The target is a Trm112p-like protein from Nitrososphaerota.

Target sequence: MNKTMIDILACPIDKNHPLELFEIKEKENVVSEGALFCPKCSRFYPIIEEIPIMLPDELRDKKQEIQFLENFKDKLPEKIITKANPWHL

Starting binder, a nanobody numbered sequentially along its chain: EVQLVESGGRLVRTGGSLRLSCAASGFLFDNSITGWFRQAPGKEREVVAAIYWDGSSPWHADFVKGRFTISRDNAKNTVYLQMNSLKPEDTAVYYCAAVDYDERGIPSQYWGQGTQVTVSS

The two are predicted to dock like this:
Amino acid sequence: MNKTMIDILACPIDKNHPLELFEIKEKENVVSEGALFCPKCSRFYPIIEEIPIMLPDELRDKKQEIQFLENFKDKLPEKIITKANPWHL
Amino acid sequence: EVQLVESGGRLVRTGGSLRLSCAASGFLFDNSITGWFRQAPGKEREVVAAIYWDGSSPWHADFVKGRFTISRDNAKNTVYLQMNSLKPEDTAVYYCAAVDYDERGIPSQYWGQGTQVTVSS
């Protein structure tokens, strides 16, 4: 997703806006890997292969997202890696 | 397919007011997010305001707070940006935008063609 359009996104659970963006990798104004964080409910939403995964908890892939957190634990803040909802390391 | 068409951009004097409209055709879900961006010459696009397609949770960027108001008209499938106390710094092309999510959380993004707002001294 284009970095500019990311600024319009809101938390799918509580509609909170704006979300905090943490870029891990960017190419030509497209965030290819990163995370969005809702400061209201402390949920994170991974950005994988340019796609922000904005799903309710029951539809999310826990195994994939735990692996995401492991892969990027040195690149993301503690509030995401060890304390975020719906799960953390 | 969703299409977004902006209208209402024109030349106004400093301190003036203007209302932009964005008419949507096609289908947007109520949890879709719509809003306004602007791009001045030589600058990056920046978000101005956002609102859910159902009219909930309006949000405004700090640089327009108290001057601009985003709103939605359900009967006309239209999102508005009321712009008051306009300044020359508000001169830009204004774009309507939307993000609509499918059942798997995959976003589709839509842009309008833009409408020019020019604020003279």
């Amino acid at each position: 997703m284009n970095k500019t359009m990311i600024d319009i996104l809101a938390c799918p659970i509580d509609k909170n806006h704006p979300l905090e963006l943490f870029e891990i990798k960017e190419k030509e104004n497209v965030v290819s890997e990163g995370a969005l964080f809702c400061p209201k409910c402390s949920r994170f939403y991974p950005i994988i292969e340019e796609i922000p995964i904005m799903l309710p908890d029951e539809l999310r892939d826990k195994k994939q997202e735990i692996q995401f957190l492991e892969n990027f634990k040195d690149k993301l803040p503690e509030k995401i890696i060890t304390k975020a909802n719906p799960w953390h390391l | 397919e969703v299409q977004l068409v902006e209208s209402g951009g024109r030349l106004v004097r400093t301190g003036g007011s203007l209302r932009l409209s964005c008419a949507a055709s096609g289908f947007l879900f109520d949890n879709s997010i719509t809003g306004w961006f602007r791009q001045a010459p030589g600058k990056e696009r920046e978000v101005v305001a956002a609102i859910y397609w159902d009219g909930s949770s309006p949000w405004h960027a700090d640089f327009v707070k108290g001057r601009f108001t985003i709103s939605r008209d359900n009967a006309k499938n239209t999102v508005y940006l009321q712009m008051n106390s306009l300044k020359p710094e508000d001169t830009a092309v204004y774009y309507c935008a939307a993000v609509d999510y499918d059942e798997r959380g995959i976003p589709s993004q839509y842009w309008g063609q833009g409408t020019q707002v020019t604020v003279s001294s």

All structures and binding outcomes here are computed predictions, not measurements.

Do I106L and Q109D together strengthen binding to the target?

Prediction: No, binding stays about the same. In the binder's CDR3, neither Ile106 nor Leu106 makes a lasting contact, and Asp109 rests against target Met5 as Gln109 does. The starting design remains the baseline.

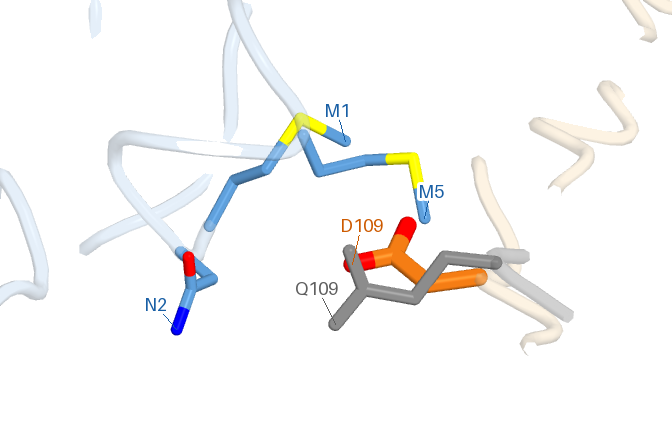
Q109D beside target Met1, Asn2 and Met5, with the old side chain gray, the new one orange and target residues blue. Dashes in these pictures mark polar contacts in a single prediction; the text follows the consensus of the predictions, so the two can differ.

True or false: with I33W, S56W, A98F and Y101V, the binder no longer binds as well as the baseline?

Prediction: True, it binds far less well. In the baseline, Ile33 lies against target Ile8, Leu9 and Ala10, Ser56 hydrogen-bonds to target Lys15, Ala98 grazes target Met5, and Tyr101 meets target Met54. The new aromatic rings may crowd the interface, but the variant cannot be placed reliably enough to tell.

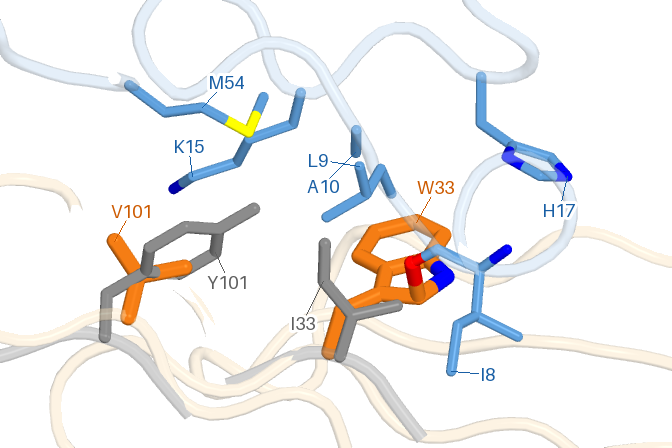
I33W and Y101V with target Ile8, Leu9, Ala10 and Met54.

Is complex formation favoured or disfavoured by S57Y and W59H?

Prediction: Strongly disfavoured. In the baseline's CDR2, Ser57 sits against target Lys15 and Trp59 against target His17. The variant has no dependable bound structure, so crowding by tyrosine and loss of the broad tryptophan surface are only possible explanations.

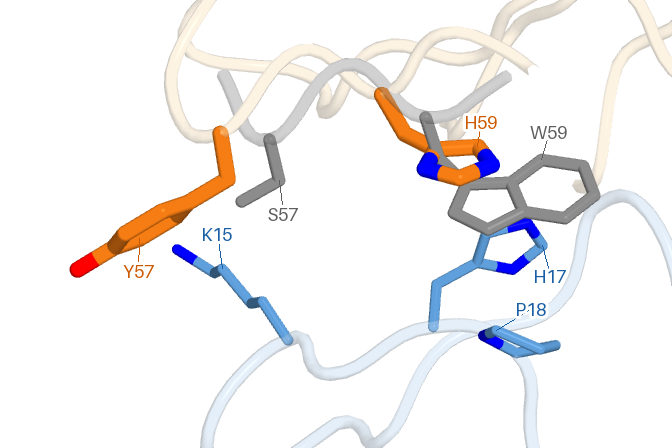
W59H and S57Y near target Lys15, His17 and Pro18.

What binding outcome is expected from S56A and P107E, relative to the baseline?

Prediction: Likely much impaired. Alanine lacks the hydroxyl with which binder Ser56 can bond to target Lys15, and glutamate puts a charge where binder Pro107 meets the target's nonpolar Met1. Either could be costly, though the new contacts remain uncertain.

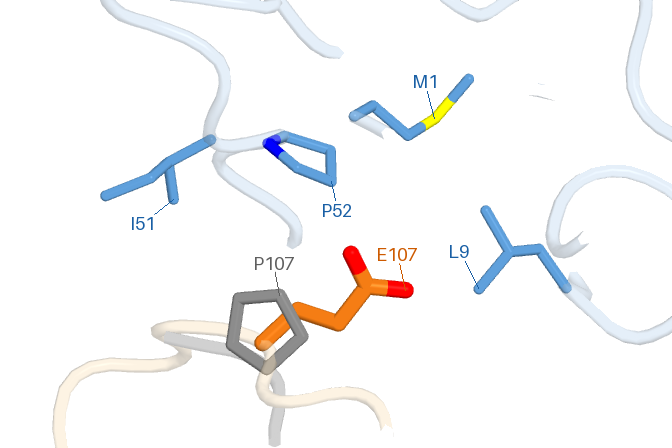
P107E among target Met1, Leu9, Ile51 and Pro52.

Does the variant with Y52D, Y101W, G105W and Q109V enhance binding?

Prediction: No, it reduces binding. In the baseline, Tyr52 covers target Ala10 and Lys15, Tyr101 meets target Met54, Gly105 skims the target loop from Pro52 to Leu55, and Gln109 touches target Met5. Removing a ring from CDR2 while enlarging CDR3 may spoil the fit, but no convincing complex emerges to show how.

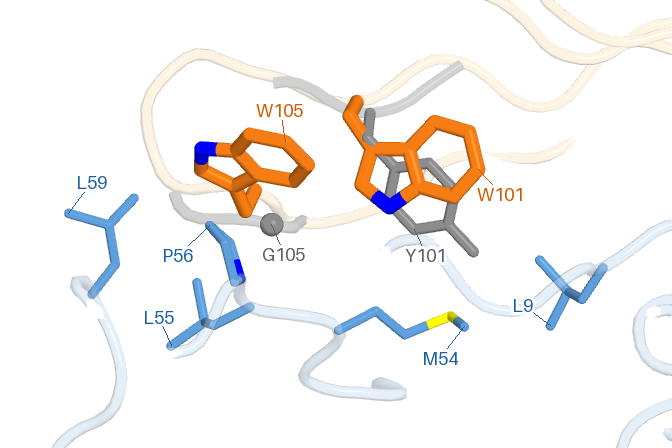
G105W and Y101W near target Leu9, Met54, Leu55 and Pro56.

Does pairing T34V with Y52F improve binding, or is it a liability?

Prediction: It improves binding, and this variant becomes the baseline. Binder Val34, in CDR1, only brushes target Ile8, as threonine does, and binder Phe52 keeps tyrosine's contacts with target Ala10 and Lys15. The contacts therefore do not explain the gain. Each mutation removes a hydroxyl while roughly preserving shape, which may make burial cheaper, but neither is tested alone.

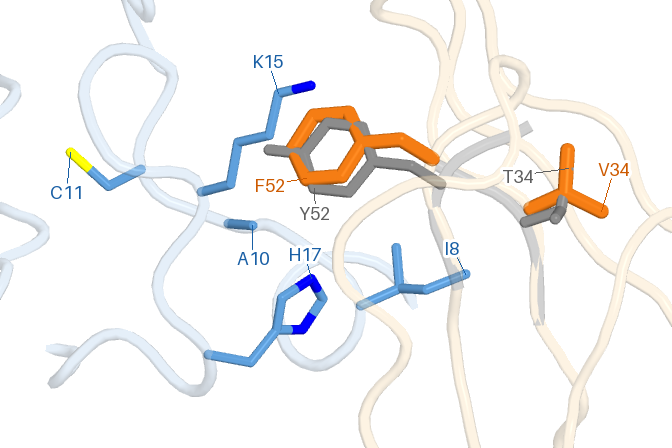
Y52F and T34V with target Ile8, Ala10 and Lys15.

Do S56K and Y110K strengthen binding?

Prediction: No, binding gets far weaker. Binder Lys56 loses serine's hydrogen bond and hardly reaches target Lys15, plausibly because like charges repel, while binder Lys110 gives up a faint touch on target Met5. The binder's Gly105 and Pro107 gain contacts, but its Arg45 leaves target Thr4, and its Ala97 and Val99 leave target Met5.

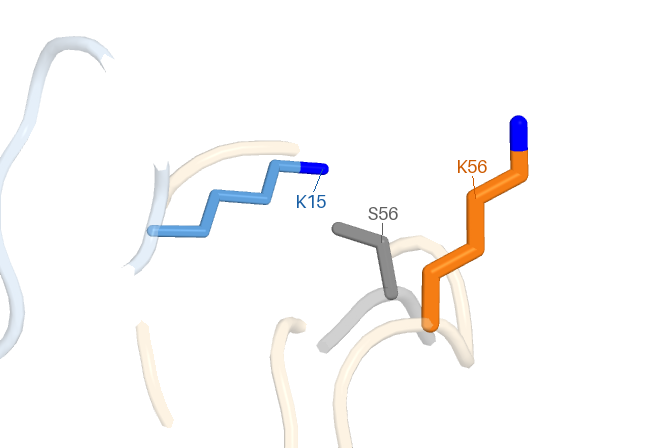
S56K beside target Lys15.

True or false: with A50F and W59S, binding falls short of the baseline?

Prediction: True, by a wide margin. The baseline's small Ala50 fits against target Ile8, where phenylalanine may lack room, and serine offers little of the surface that binder Trp59 lays on target His17. Both readings are inferences, since the variant's position on the target is unresolved.

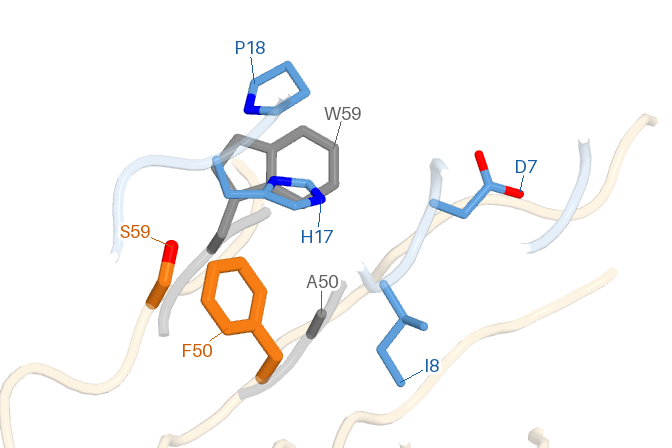
W59S and A50F with target Asp7, Ile8, His17 and Pro18.

Do D54K and Y101R favour or disfavour complex formation?

Prediction: It is heavily disfavoured. In the baseline, Asp54 forms a salt bridge with target Lys15, while Tyr101 lies on target Met54 and hydrogen-bonds to the backbone of target Pro52. The variant yields no trustworthy arrangement, but positive charges probably suit neither a neighbouring lysine nor a nonpolar patch.

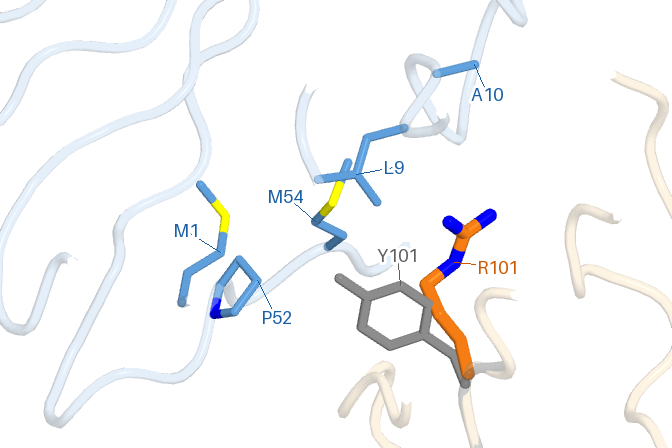
Y101R among target Leu9, Pro52 and Met54.

How are Y101F and Q109D expected to compare with the baseline?

Prediction: Binding is likely improved, and both mutations are carried forward. Binder Phe101 gives up the hydrogen bond to target Pro52 but keeps target Met54 and adds target Leu9. Binder Asp109 holds target Met5 while losing glutamine's contact with target Met1. Q109D also appears in an earlier neutral pair, which hints that the more hydrophobic ring matters here, although no variant isolates it.

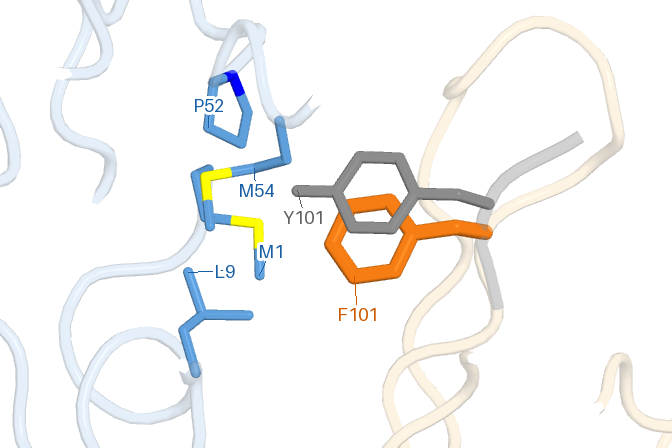
Y101F with target Met1, Leu9, Pro52 and Met54.

Does the variant carrying I33L, D54R, S56R and S57H enhance binding?

Prediction: No, it reduces binding sharply. The binder's new arginines make no stable contact, so both the salt bridge and the hydrogen bond to target Lys15 vanish, consistent with charge repulsion. Binder His57 still touches that lysine, while binder Leu33 loses target Ala10. Binder Trp59 gains a hydrogen bond to target His17 but slips off target Pro18.

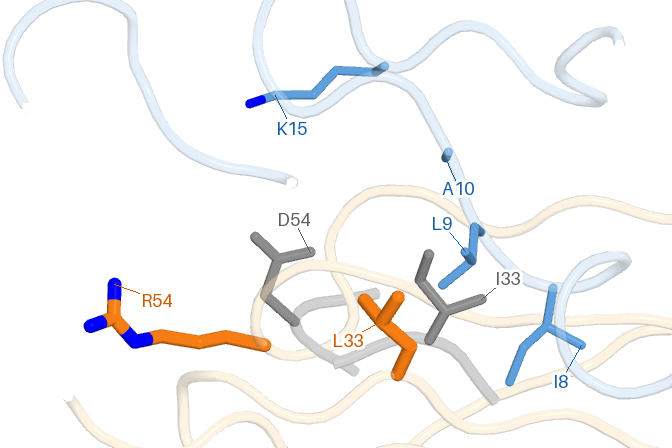
I33L and D54R near target Ile8, Leu9, Ala10 and Lys15.

Do A98L and Y110L improve binding, or are they a liability?

Prediction: Together they are a serious liability. Binder Leu98 only grazes target Met5 and Ile8, as alanine does, and binder Leu110 loses a marginal contact with that methionine. The damage seems indirect, perhaps through a reshaped CDR3: the binder's Ile33, Trp59 and Ala97 part from target Ala10, Pro18 and Met5, respectively.

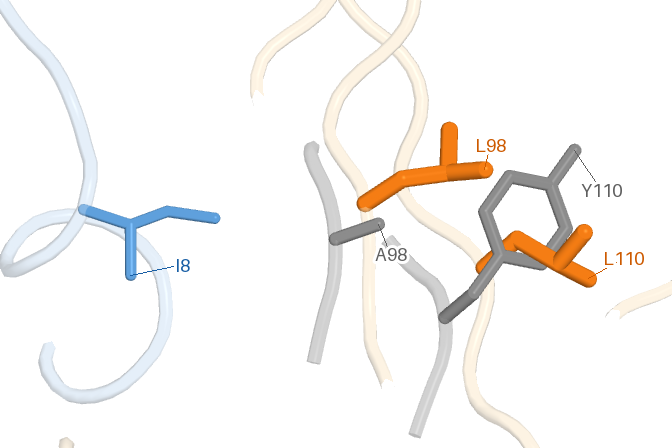
A98L and Y110L with target Ile8.

Is binding strengthened by I33L, D54N, S56R and S57K?

Prediction: No, it gets much weaker. The baseline's Asp54, Ser56 and Ser57 all engage target Lys15, and these mutations turn that stretch from negative to positive. Leucine also alters the branching with which binder Ile33 meets target Ile8, Leu9 and Ala10. Repulsion is a reasonable guess, with no reliable structure to confirm it.

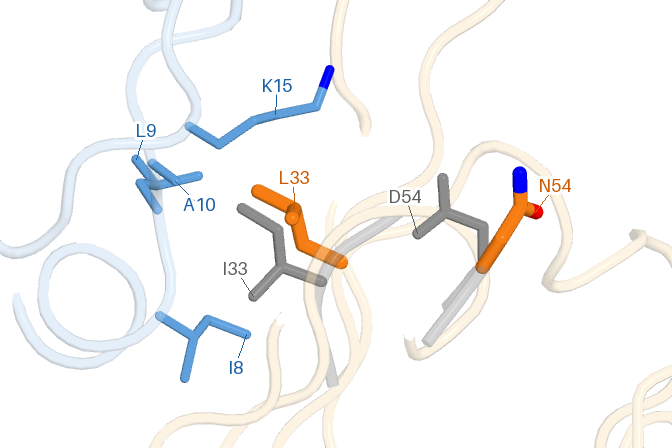
I33L and D54N beside target Ile8, Leu9, Ala10 and Lys15.

True or false: S56D and G105L leave the binder binding less well than the baseline?

Prediction: True, it binds less well. Yet binder Asp56 trades serine's hydrogen bond for a salt bridge with target Lys15, and binder Leu105 settles against target Leu55, which glycine only skims. These contacts do not account for the loss. Stripping water from a charge, or giving up glycine's backbone freedom, may cost more than they return.

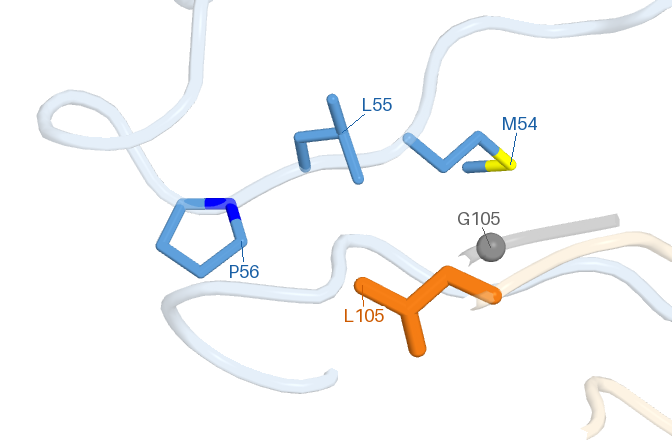
G105L near target Met54, Leu55 and Pro56.

Is complex formation favoured or disfavoured by I33S, W59S, F101V and D109V?

Prediction: Strongly disfavoured. Binder Ser33 hydrogen-bonds to the backbone of target Ile8 but loses target Leu9 and Ala10. The binder's Ser59 and Val101 scarcely reach target His17 and Met54, where the rings sit firmly, while its Val109 retains target Met5. Contacts shift elsewhere too, and binder Ser56 loses its bond to target Lys15. The smaller side chains probably leave too much surface uncovered.

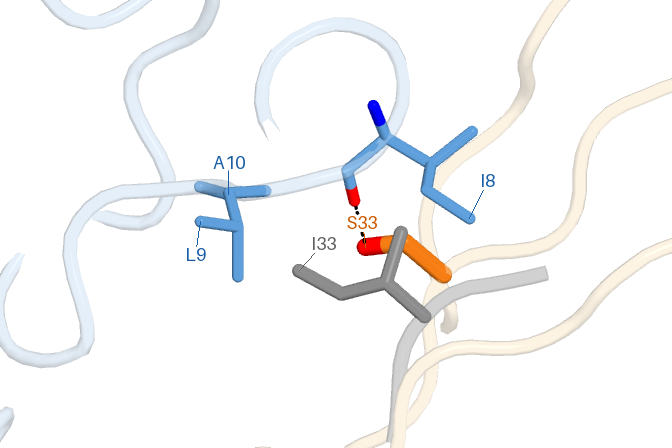
I33S with target Ile8, Leu9 and Ala10.

What is the expected outcome of S57G, P58E, I106L and D109E against the baseline?

Prediction: Binding is likely improved, and this variant becomes the baseline. Binder Glu109, a carbon longer than aspartate, keeps target Met5, reaches target Met1 and hydrogen-bonds to the backbone of target Asn2. Binder Leu106 now brushes target Ile51, binder Gly57 eases away from target Lys15, and position 58 still makes no lasting contact.

Elsewhere, binder Trp59 exchanges target Pro18 for Ile8, binder Ile33 loses target Ala10, and binder Asp54 loses its salt bridge. Glutamate's reach is an appealing explanation, but the credit belongs to the mutations as a group.

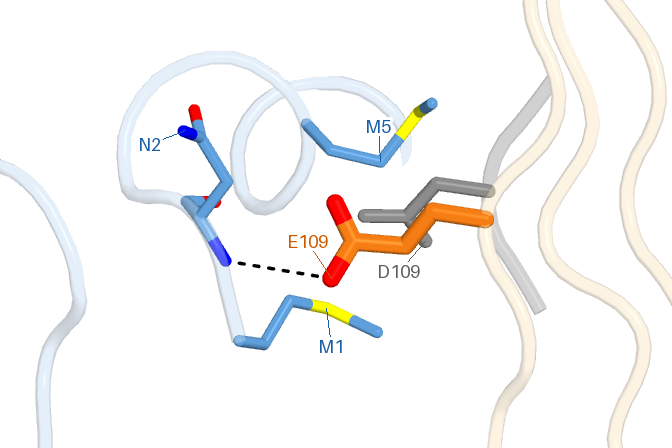
D109E beside target Met1, Asn2 and Met5.

This last variant is the best overall, with a confidently modelled interface and predicted binding far better than at the start. Relative to the starting binder, it carries T34V, Y52F, S57G, P58E, Y101F, I106L and Q109E.

Final sequence: EVQLVESGGRLVRTGGSLRLSCAASGFLFDNSIVGWFRQAPGKEREVVAAIFWDGSGEWHADFVKGRFTISRDNAKNTVYLQMNSLKPEDTAVYYCAAVDFDERGLPSEYWGQGTQVTVSS

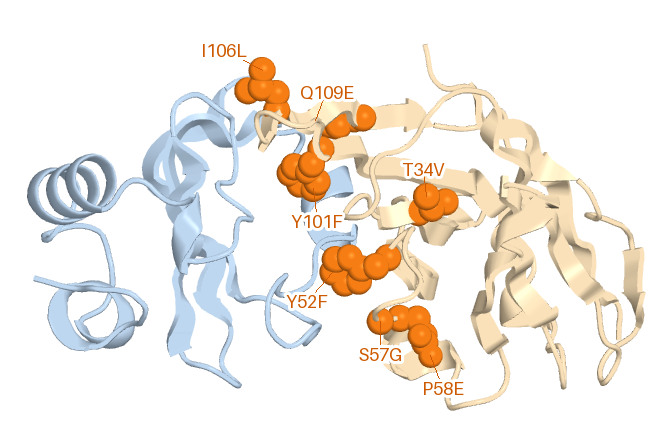
The whole final complex, with the target pale blue, the binder pale orange and side chains that differ from the start as orange spheres.

What, then, does this target want from a binder? The predictions favour broad hydrophobic cover near its N-terminus. The binder's framework residues Phe37, Val47 and Trp111, with Ala50 and Ala97, enclose the target helix bearing Thr4, Met5, Asp7 and Ile8. The binder's Ile33, Val99, Phe101 and Pro107 extend that cover over target Met1, Leu9, Ile51 and Met54. The best design has phenylalanine at binder positions 52 and 101, a large ring at 59 against target Ile8 and His17, a small hydroxyl side chain at 56 for target Lys15, and a glutamate at 109 long enough to reach the backbone of target Asn2.

Since the mutations come in groups, the warnings are inferences. The predictions disfavour positive charge near target Lys15, small replacements at binder positions 33, 59 and 101, and added bulk at 50, 98 and 105. They favour modest changes that preserve the hydrophobic fit, and an extra salt bridge alone is no sign of a better design.